# Reading a nanobody's interface with FabZ

The target was FabZ from Rhizobium rhizogenes, a 3-hydroxyacyl-[acyl-carrier-protein] dehydratase of bacterial fatty acid synthesis. The site lay mainly across several of its strands, with neighbouring loops and the N-terminal segment at the edge.

Target sequence: MTEDAKTSLSSADIIEIMKLLPHRYPFLMVDRIIEIDSDNSAIGIKNVTANEPQFTGHFPGSPIMPGVLLIEGMAQTAGAICARKDGIGGNLVYFMTIDNARFRKPVVPGDRVEFHVVKQKQRGTIWKFHCDAKVDGSVVAEADIGAMIVRKDPDQA

Starting nanobody (VHH): QVQLVESGGGLVQAGDSLRLACAASGIDFSRSSMGWFRQAPGKEREYIARILAHNDKTYYADSVKGRYTISRDNAKNTAYLQMNSLKPEDTANYYCAAAEGIVPTRRESYYDYWGQGTQVTVSS

A model of the two together, with the target as the first chain:
């Protein structure tokens, strides 16, 4: 069954994601990544739950997922697949640009958000992805994200 | 209501070319990704090609790469599949599919809207 193994779609569970990304509670915004095509594209999954700390302040009595955390989830998804391709986890990812951002529908606890990310271009450690956040097939947010990967200082492991 | 209508199918001989069209209505076409799939009798539906929203990046199944070209005309809300060097193995019912936003995968489950299909028959 080598042919089936060669065509199986790649995925990353939370344990692998935690090796790829330095983000932790409460700022890790991706539970699983599926449909991974090298560092070219993927779908990140975020299950939004009522017990997340941002909802104590955003907004008291009216829990709404902050739009900027959807952007963060998109970036974490893109960053994880880039780190996986390079074989080097834990690198810092610095935003350079967030362009053409649109927030179309609110996201609330109970929503399963999909971060659809597709690489547009890359020059060295600088990459750009187009990203959609979807809930139940509807685009709830979108943005073009440009970022730079910075290797950690080897002496600070 | 979203509607996708395929046209351009028919009977052709091996080696011929054929162009399928998929007219879309009820969606924001320029912000949608379009895909083509096919199903031969007795087989599961097979991914053929897709063209993404926003940047028009195209992807193809290995079985048709180099022979088929997907394209779109946003002014006409229409996607196209140009099929060259057709073989009897290409005989199938061809379906157009659409999804809001980008679709980074070939899996048909990520397309929410489907046409009725158009039959392509390639005789030897």
């Amino acid at each position: 069954m080598t042919e089936d193994a060669k065509t199986s779609l790649s995925s990353a569970d939370i344990i692998e994601i935690m090796k790829l990304l330095p983000h932790r509670y409460p700022f890790l915004m991706v539970d699983r990544i599926i449909e991974i095509d090298s560092d070219n594209s993927a779908i990140g999954i975020k299950n939004v739950t009522a017990n997340e700390p941002q909802f104590t302040g955003h907004f008291p009595g009216s829990p709404i997922m902050p739009g900027v955390l959807l952007i963060e989830g998109m970036a974490q998804t893109a960053g994880a697949i880039c780190a996986r391709k390079d074989g080097i986890g834990g690198n810092l990812v610095y935003f350079m640009t967030i362009d053409n951002a649109r927030f179309r529908k609110p996201v609330v606890p109970g929503d399963r958000v999909e971060f659809h990310v597709v690489k547009q271009k890359q020059r060295g450690t600088i990459w750009k992805f187009h990203c959609d956040a979807k809930v139940d097939g509807s685009v709830v947010a979108e943005a073009d994200i440009g970022a730079m990967i910075v290797r950690k200082d080897p002496d600070q492991a | 209501q979203v509607q996708l209508v395929e046209s351009g199918g028919g009977l052709v001989q091996a080696g011929d070319s054929l162009r399928l069209a998929c007219a879309a209505s009820g969606i924001d076409f320029s912000r949608s990704s379009m895909g083509w799939f096919r199903q031969a009798p007795g087989k599961e539906r097979e991914y053929i090609a897709r063209i993404l929203a926003h940047n028009d990046k195209t992807y193809y199944a290995d079985s048709v790469k180099g022979r088929y070209t997907i394209s779109r005309d946003n002014a006409k809300n229409t996607a196209y599949l140009q099929m060259n060097s057709l073989k009897p193995e290409d005989t199938a019912n061809y379906y157009c599919a659409a999804a809001e936003g980008i679709v980074p995968t070939r899996r048909e489950s990520y397309y929410d809207y489907w046409g009725q299909g158009t039959q392509v028959t390639v005789s030897s």

Numbering runs sequentially along each chain and follows no antibody scheme. All structures and binding changes here came from a computational model, and none was measured. Each round edited the template, meaning the best design at that point. Edited residues always belong to the nanobody, and the residues they touch belong to FabZ.

## CDR3 and the strand face

Round 1 put serine in place of Pro104 and phenylalanine in place of Tyr110, both in CDR3. The proline had rested on the target's Ile43 and His116, its backbone hydrogen-bonded to Ser41, and the tyrosine had covered Glu35, Ile43 and His116. The variant ranked far worse. It had no reliable pose, so either a loosened loop or the missing hydroxyl could have been responsible.

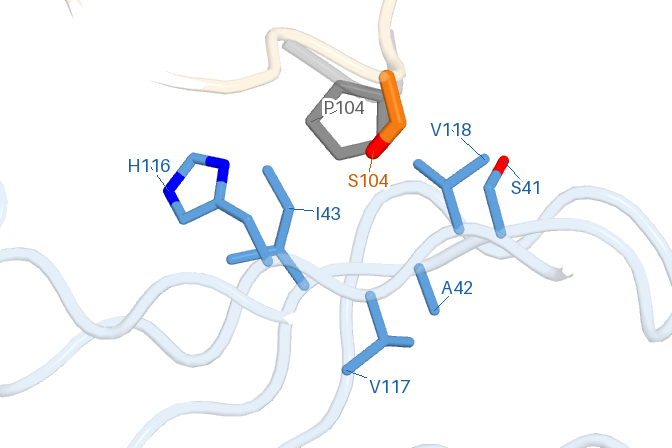
Serine in place of Pro104, laid onto the template's pose near FabZ Ser41, Ile43 and His116, with the old side chain gray, the new one orange and target residues blue. Dashes in these pictures mark polar contacts in a single prediction; a bond that most other predictions lack is treated as absent in the text.

Round 2 tried valine in place of Gly101 and arginine in place of Asp112. The glycine had grazed the target's Asp132, Lys134 and Val139, and the aspartate had grazed Gly137. This pair was predicted to be strongly deleterious, and the model could not place it with confidence. Glycine can adopt backbone angles that valine cannot, which may have mattered more than its faint contacts.

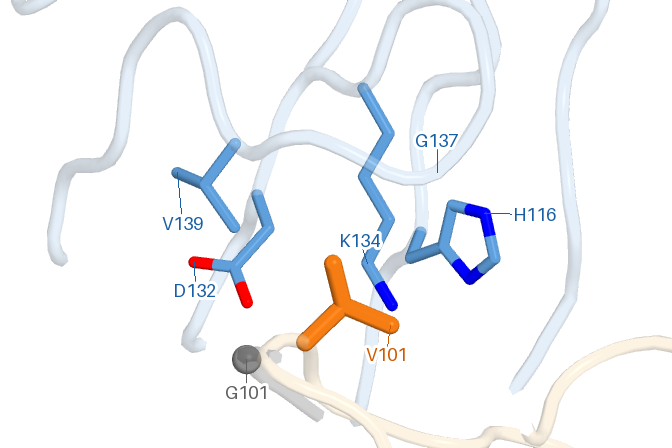
Valine in place of Gly101, laid onto the template's pose near FabZ Asp132, Lys134 and Val139.

In round 3 came valine in place of Arg31, in CDR1, and histidine in place of Tyr110. Arg31 had formed a salt bridge with the target's Glu142 while lying against its like-charged Arg104, and Tyr110 had spanned Glu35, Ile43 and His116. The design scored far below the template. With no trustworthy pose, any relief from repulsion could not be weighed against the lost bridge or the smaller ring.

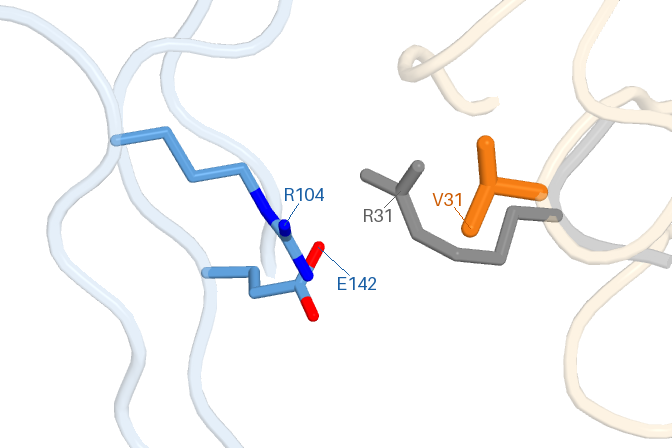
Valine in place of Arg31, laid onto the template's pose near FabZ Arg104 and Glu142.

Round 4 introduced leucine in place of Ile102 and arginine in place of Tyr110, the ring beside the target's Glu35. The isoleucine had contacted His116, Val117, Val118, His130 and Asp132, with backbone hydrogen bonds to Asp132 and Lys134. The design ranked better and became the template.

Leu102 kept those bonds and traded the valines for the target's Cys131. Arg110 stayed against Ile43 and formed salt bridges with Glu35 and Glu114. Elsewhere, the nanobody's Lys57 bonded to the backbone of FabZ Lys119 and its Thr105 reached Leu9, while Arg31 lost its bridge. A long, positive side chain plausibly suited the acidic patch, though the leucine may have shared the credit.

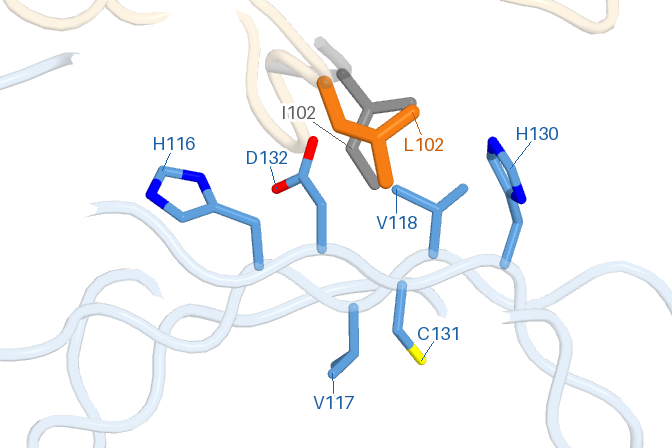
Leucine in place of Ile102, with FabZ His116, Val118, His130, Cys131 and Asp132.

## CDR2 and the middle of CDR3

Round 5 placed leucine in place of Ala53, in CDR2, and aspartate in place of Gly101. The alanine had only brushed the target's His130, as the glycine had Asp132, Lys134 and Val139. The edits were expected to hurt badly. No dependable pose emerged, but crowding at either position, or an acid next to FabZ Asp132, was a possible cause.

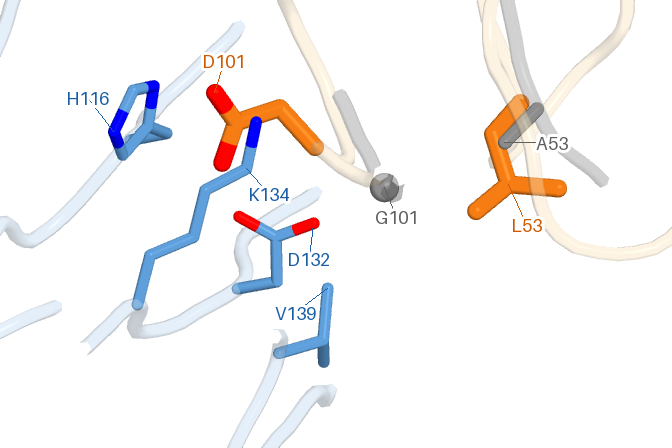
Aspartate in place of Gly101 and leucine in place of Ala53, laid onto the template's pose near FabZ Asp132, Lys134 and Val139.

Round 6 combined tyrosine in place of Pro104 with lysine in place of Arg107. In this template the proline bonded to the target's Ser41 and sat on His116 and Val118, while the arginine lay along Leu9 and Glu35. The variant ranked far worse, and its position on FabZ was uncertain. Since lysine preserved the charge, the bulky, unconstrained tyrosine seemed the likelier problem.

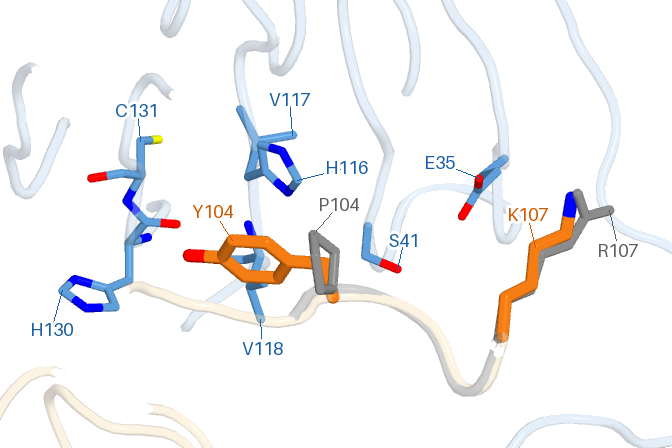
Tyrosine in place of Pro104 and lysine in place of Arg107, laid onto the template's pose near FabZ Glu35, Ser41 and His116.

Round 7 used arginine in place of Tyr59, a CDR2 residue just reaching the target's Val118, and isoleucine in place of Pro104, which adjoined Ser41, His116 and Val118. It scored below the template. Arg59 found a salt bridge with FabZ Asp37, and Arg31 recovered its bridge. However, Ile104 moved to Ala42 and Ile43 without the Ser41 bond, and the nanobody's Thr105 lost its hold on Leu9 and Glu35. The new bridges apparently could not offset a disturbed CDR3.

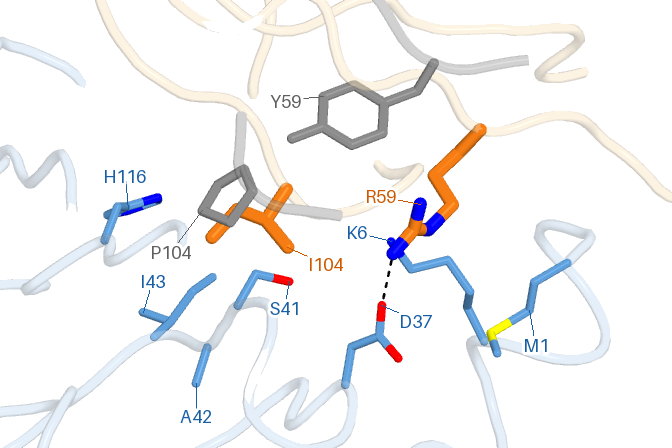
Isoleucine in place of Pro104 and arginine in place of Tyr59, with FabZ Asp37, Ser41, Ala42 and Ile43.

For round 8, the edits were aspartate in place of Glu100 and valine in place of Pro104, over the target's His116 and Val118. The glutamate, in CDR3, had touched Ser138 and Val139 and hydrogen-bonded with Lys134 and the Val139 backbone. The combination was predicted to be deleterious. Asp100 kept the bonds but missed Ser138, and the nanobody's Arg107 left Leu9. Val104 retained the proline's contacts and added Ile43, so any cost there may have come from losing the ring's rigidity.

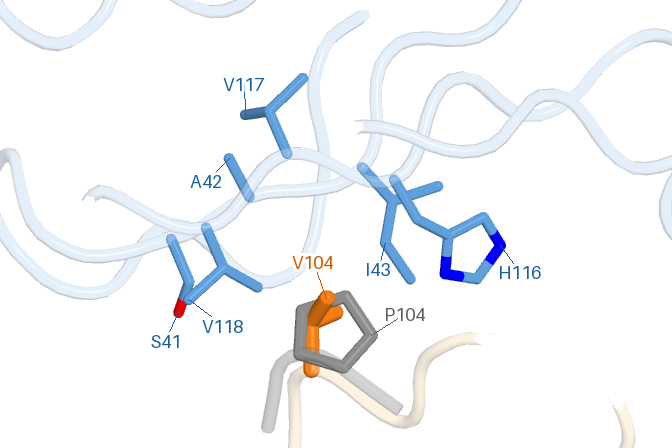
Valine in place of Pro104, with FabZ Ser41, Ile43, His116 and Val118.

Round 9 brought asparagine in place of His54, in CDR2, and serine in place of Thr105, in CDR3. The histidine had hydrogen-bonded to the target's Glu142, and the threonine had bonded to Glu35 and touched Leu9. These edits were expected to help, and both were carried forward. Asn54 made no lasting contact, and Ser105 kept the Glu35 bond, but it and Arg107 both let go of FabZ Leu9. The contacts did not explain the gain.

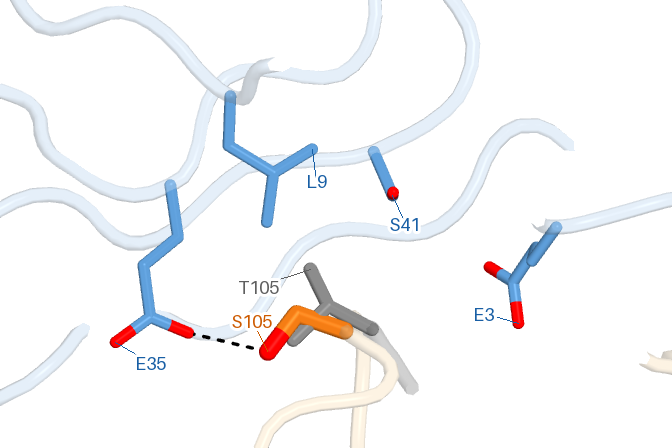
Serine in place of Thr105, with FabZ Leu9, Glu35 and Ser41.

## Around the target's His130 and Val118

Round 10 tested isoleucine in place of Leu102 and asparagine in place of Asp112, which still skimmed the target's Gly137. The leucine had lain against His130, Cys131 and Asp132, with backbone bonds to His116, Asp132 and Lys134. The result ranked worse. Asn112 remained peripheral, and the nanobody's Arg107 gained a bridge to Glu35. Ile102 touched more of the surface but lost the His116 bond, suggesting that branching near the backbone fitted less well, although the asparagine could also have contributed.

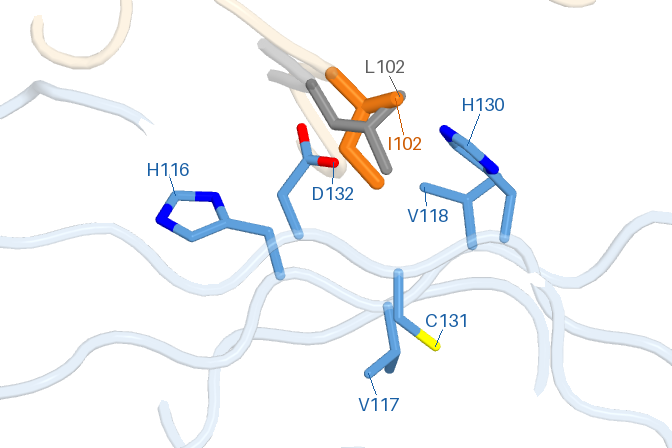
Isoleucine in place of Leu102, with FabZ His116, Val118, His130, Cys131 and Asp132.

Round 11 paired tyrosine in place of Arg31, which leaned on the target's Arg104, with serine in place of Gly101, lightly touching Asp132, Lys134 and Val139. The variant fell far below the template and yielded no credible pose. Valine, aspartate and now serine had all accompanied that result at position 101. This hinted that the loop needed glycine, though each came with another edit.

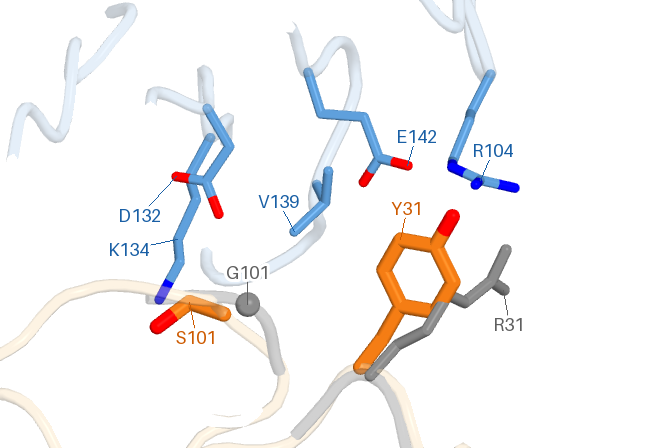
Tyrosine in place of Arg31 and serine in place of Gly101, laid onto the template's pose near FabZ Arg104, Asp132, Lys134 and Glu142.

Round 12 set serine in place of Asn55, a CDR2 residue at the fringe of the target's His130, and leucine in place of Pro104, which now contacted Ser41, Ile43, His116 and Val118. The pair was expected to hurt. Ser55 had no stable partner, and Leu104 touched Ser41 and His116 without the hydrogen bond. Although Arg31 regained its bridge, the nanobody's Ser105 and Arg107 lost close contact with Glu35, and Arg110 with Ile43. The edit at 104 had probably unsettled the loop beyond it.

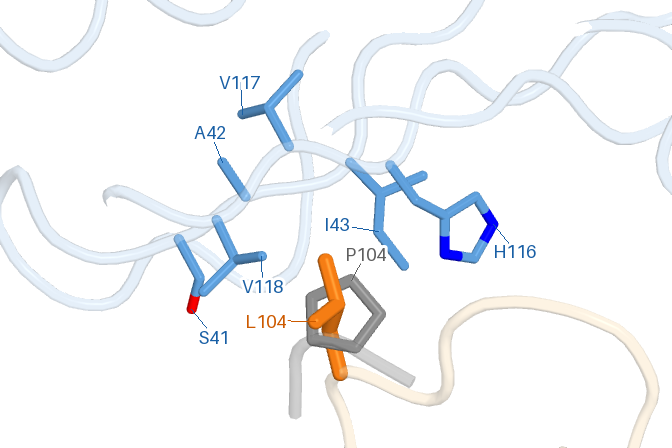
Leucine in place of Pro104, with FabZ Ser41, Ile43, His116 and Val118.

Round 13 involved isoleucine in place of Leu52, which had rested on the target's Val118 from CDR2, and asparagine in place of Asp112, near Gly137. It ranked far worse. Neither new residue held a contact. The nanobody's Tyr59 moved onto Val118, Pro104 left it, and Glu100 lost its bond to Val139. Because the same asparagine had accompanied a smaller drop in round 10, leucine's shape at 52 probably mattered.

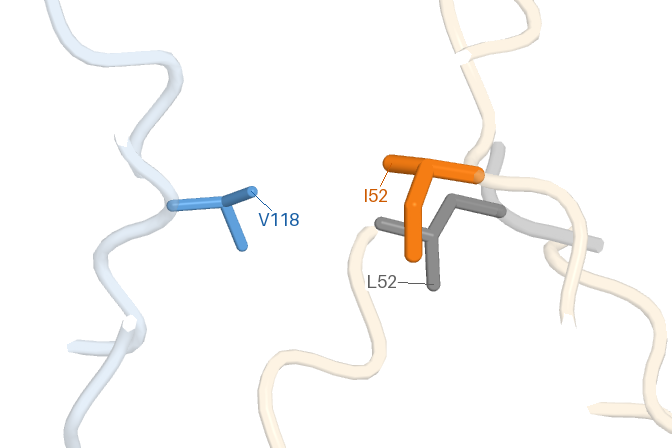
Isoleucine in place of Leu52, with FabZ Val118.

## CDR3 and the rim of the site

Round 14 had histidine in place of Leu102 and histidine in place of Arg106. The leucine had occupied the centre by the target's His130, Cys131 and Asp132, whereas the arginine had only skirted Asp4, Thr7 and Leu9. The edits were predicted to be strongly deleterious, leaving the pose unresolved. A rigid, polar ring may have been a poor substitute in the leucine's close-fitting position.

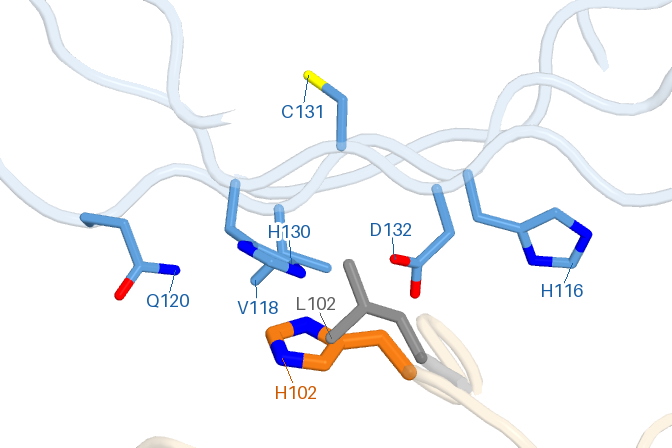
Histidine in place of Leu102, laid onto the template's pose near FabZ His116, His130, Cys131 and Asp132.

Round 15 joined leucine in place of Pro104, the residue bonded to the target's Ser41, to aspartate in place of Arg106, loosely beside Asp4, Thr7 and Leu9. The design scored far below the template, and its pose shifted. Leu104 contacted Ser41, His116, Val117 and Val118 but again lacked the hydrogen bond, and Asp106 only brushed Thr7. The drop exceeded round 12's, suggesting an added penalty for negative charge near the target's acidic N-terminal segment.

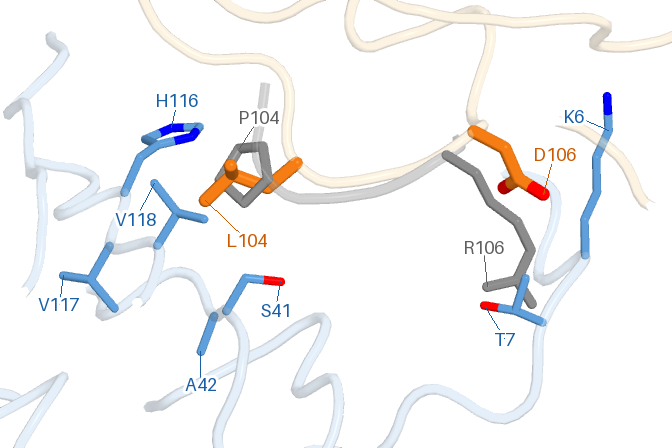
Leucine in place of Pro104 and aspartate in place of Arg106, with FabZ Thr7, Ser41, His116 and Val118.

Round 16 offered phenylalanine in place of Arg106, with its faint contacts to the target's Asp4, Thr7 and Leu9, and lysine in place of Arg107, which touched Glu35. The pair was predicted to be beneficial and entered the template. Both new side chains settled against FabZ Leu9, and Lys107 stayed beside Glu35. Covering that leucine with an aromatic ring and lysine's hydrocarbon stem was a plausible gain. It also pointed further toward tyrosine as the trouble in round 6.

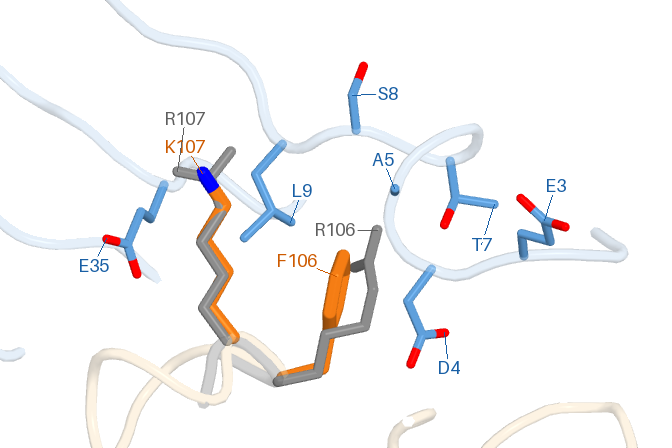
Phenylalanine in place of Arg106 and lysine in place of Arg107, with FabZ Asp4, Thr7, Leu9 and Glu35.

Round 17 featured alanine in place of Pro104 and asparagine in place of Lys107. The proline had bonded to the target's Ser41 and covered Ile43, His116 and Val118, and the lysine had spanned Leu9 and Glu35. The variant ranked worse. Ala104 kept the bond but otherwise touched only Ala42 and His116, Asn107 fell short of Leu9, and the nanobody's Leu102 lost its His116 bond. Less nonpolar coverage and a looser loop were likely causes.

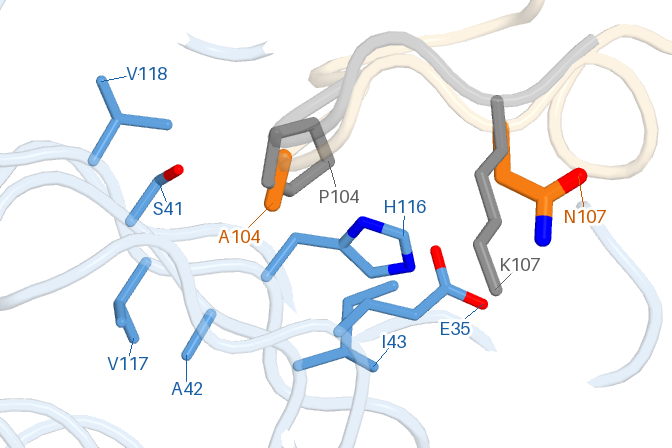
Alanine in place of Pro104 and asparagine in place of Lys107, with FabZ Glu35, Ser41, Ala42 and His116.

Round 18 made use of lysine in place of Asn55 and tyrosine in place of Asp112, which had been marginally in touch with the target's His130 and Gly137, respectively. It scored below the template. Lys55 lay against His130 and formed a salt bridge with Asp144, but Tyr112 found no steady partner and the nanobody's Leu102 lost its His116 bond. An outer bridge may not have repaid a disturbance at the centre.

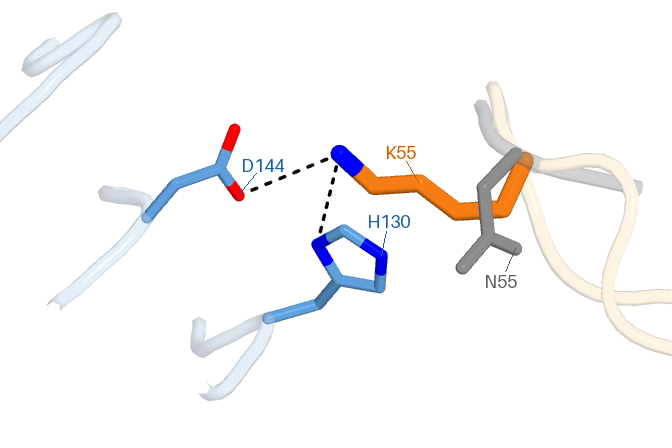
Lysine in place of Asn55, with FabZ His130 and Asp144.

## The whole interface

The best design came from round 16 and carried Asn54, Leu102, Ser105, Phe106, Lys107 and Arg110. It ranked far better than the starting nanobody, with a confidently predicted interface.

Final sequence: QVQLVESGGGLVQAGDSLRLACAASGIDFSRSSMGWFRQAPGKEREYIARILANNDKTYYADSVKGRYTISRDNAKNTAYLQMNSLKPEDTANYYCAAAEGLVPSFKESRYDYWGQGTQVTVSS

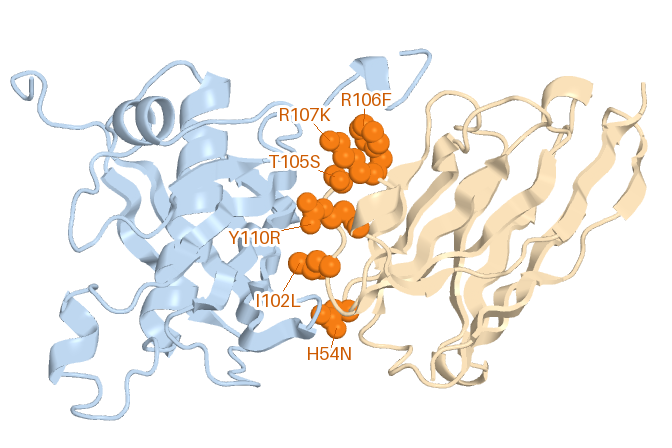
The final complex, with FabZ pale blue, the nanobody pale orange and side chains that differ from the start as orange spheres.

Because edits came in pairs, individual preferences remained inferences. The predictions favored an interface carried by CDR3, with Glu100 reaching the target's Val139, glycine at 101, and leucine at 102 bonding through its backbone to His116, Asp132 and Lys134. They favored proline at 104 over the target's Ile43, His116 and Val118, supported by leucine at 52 in CDR2. Further along, they favored a small hydroxyl at 105 for FabZ Glu35, an aromatic at 106 and lysine at 107 for Leu9, and arginine at 110 between Glu35 and Glu114.

The predictions weighed against replacing the nanobody's Gly101 or Pro104, and against isoleucine at 52 or 102, histidine at 102 and an acid at 106. Extra salt bridges at the edge brought no net predicted gain when the central loop's hydrogen bonds were lost.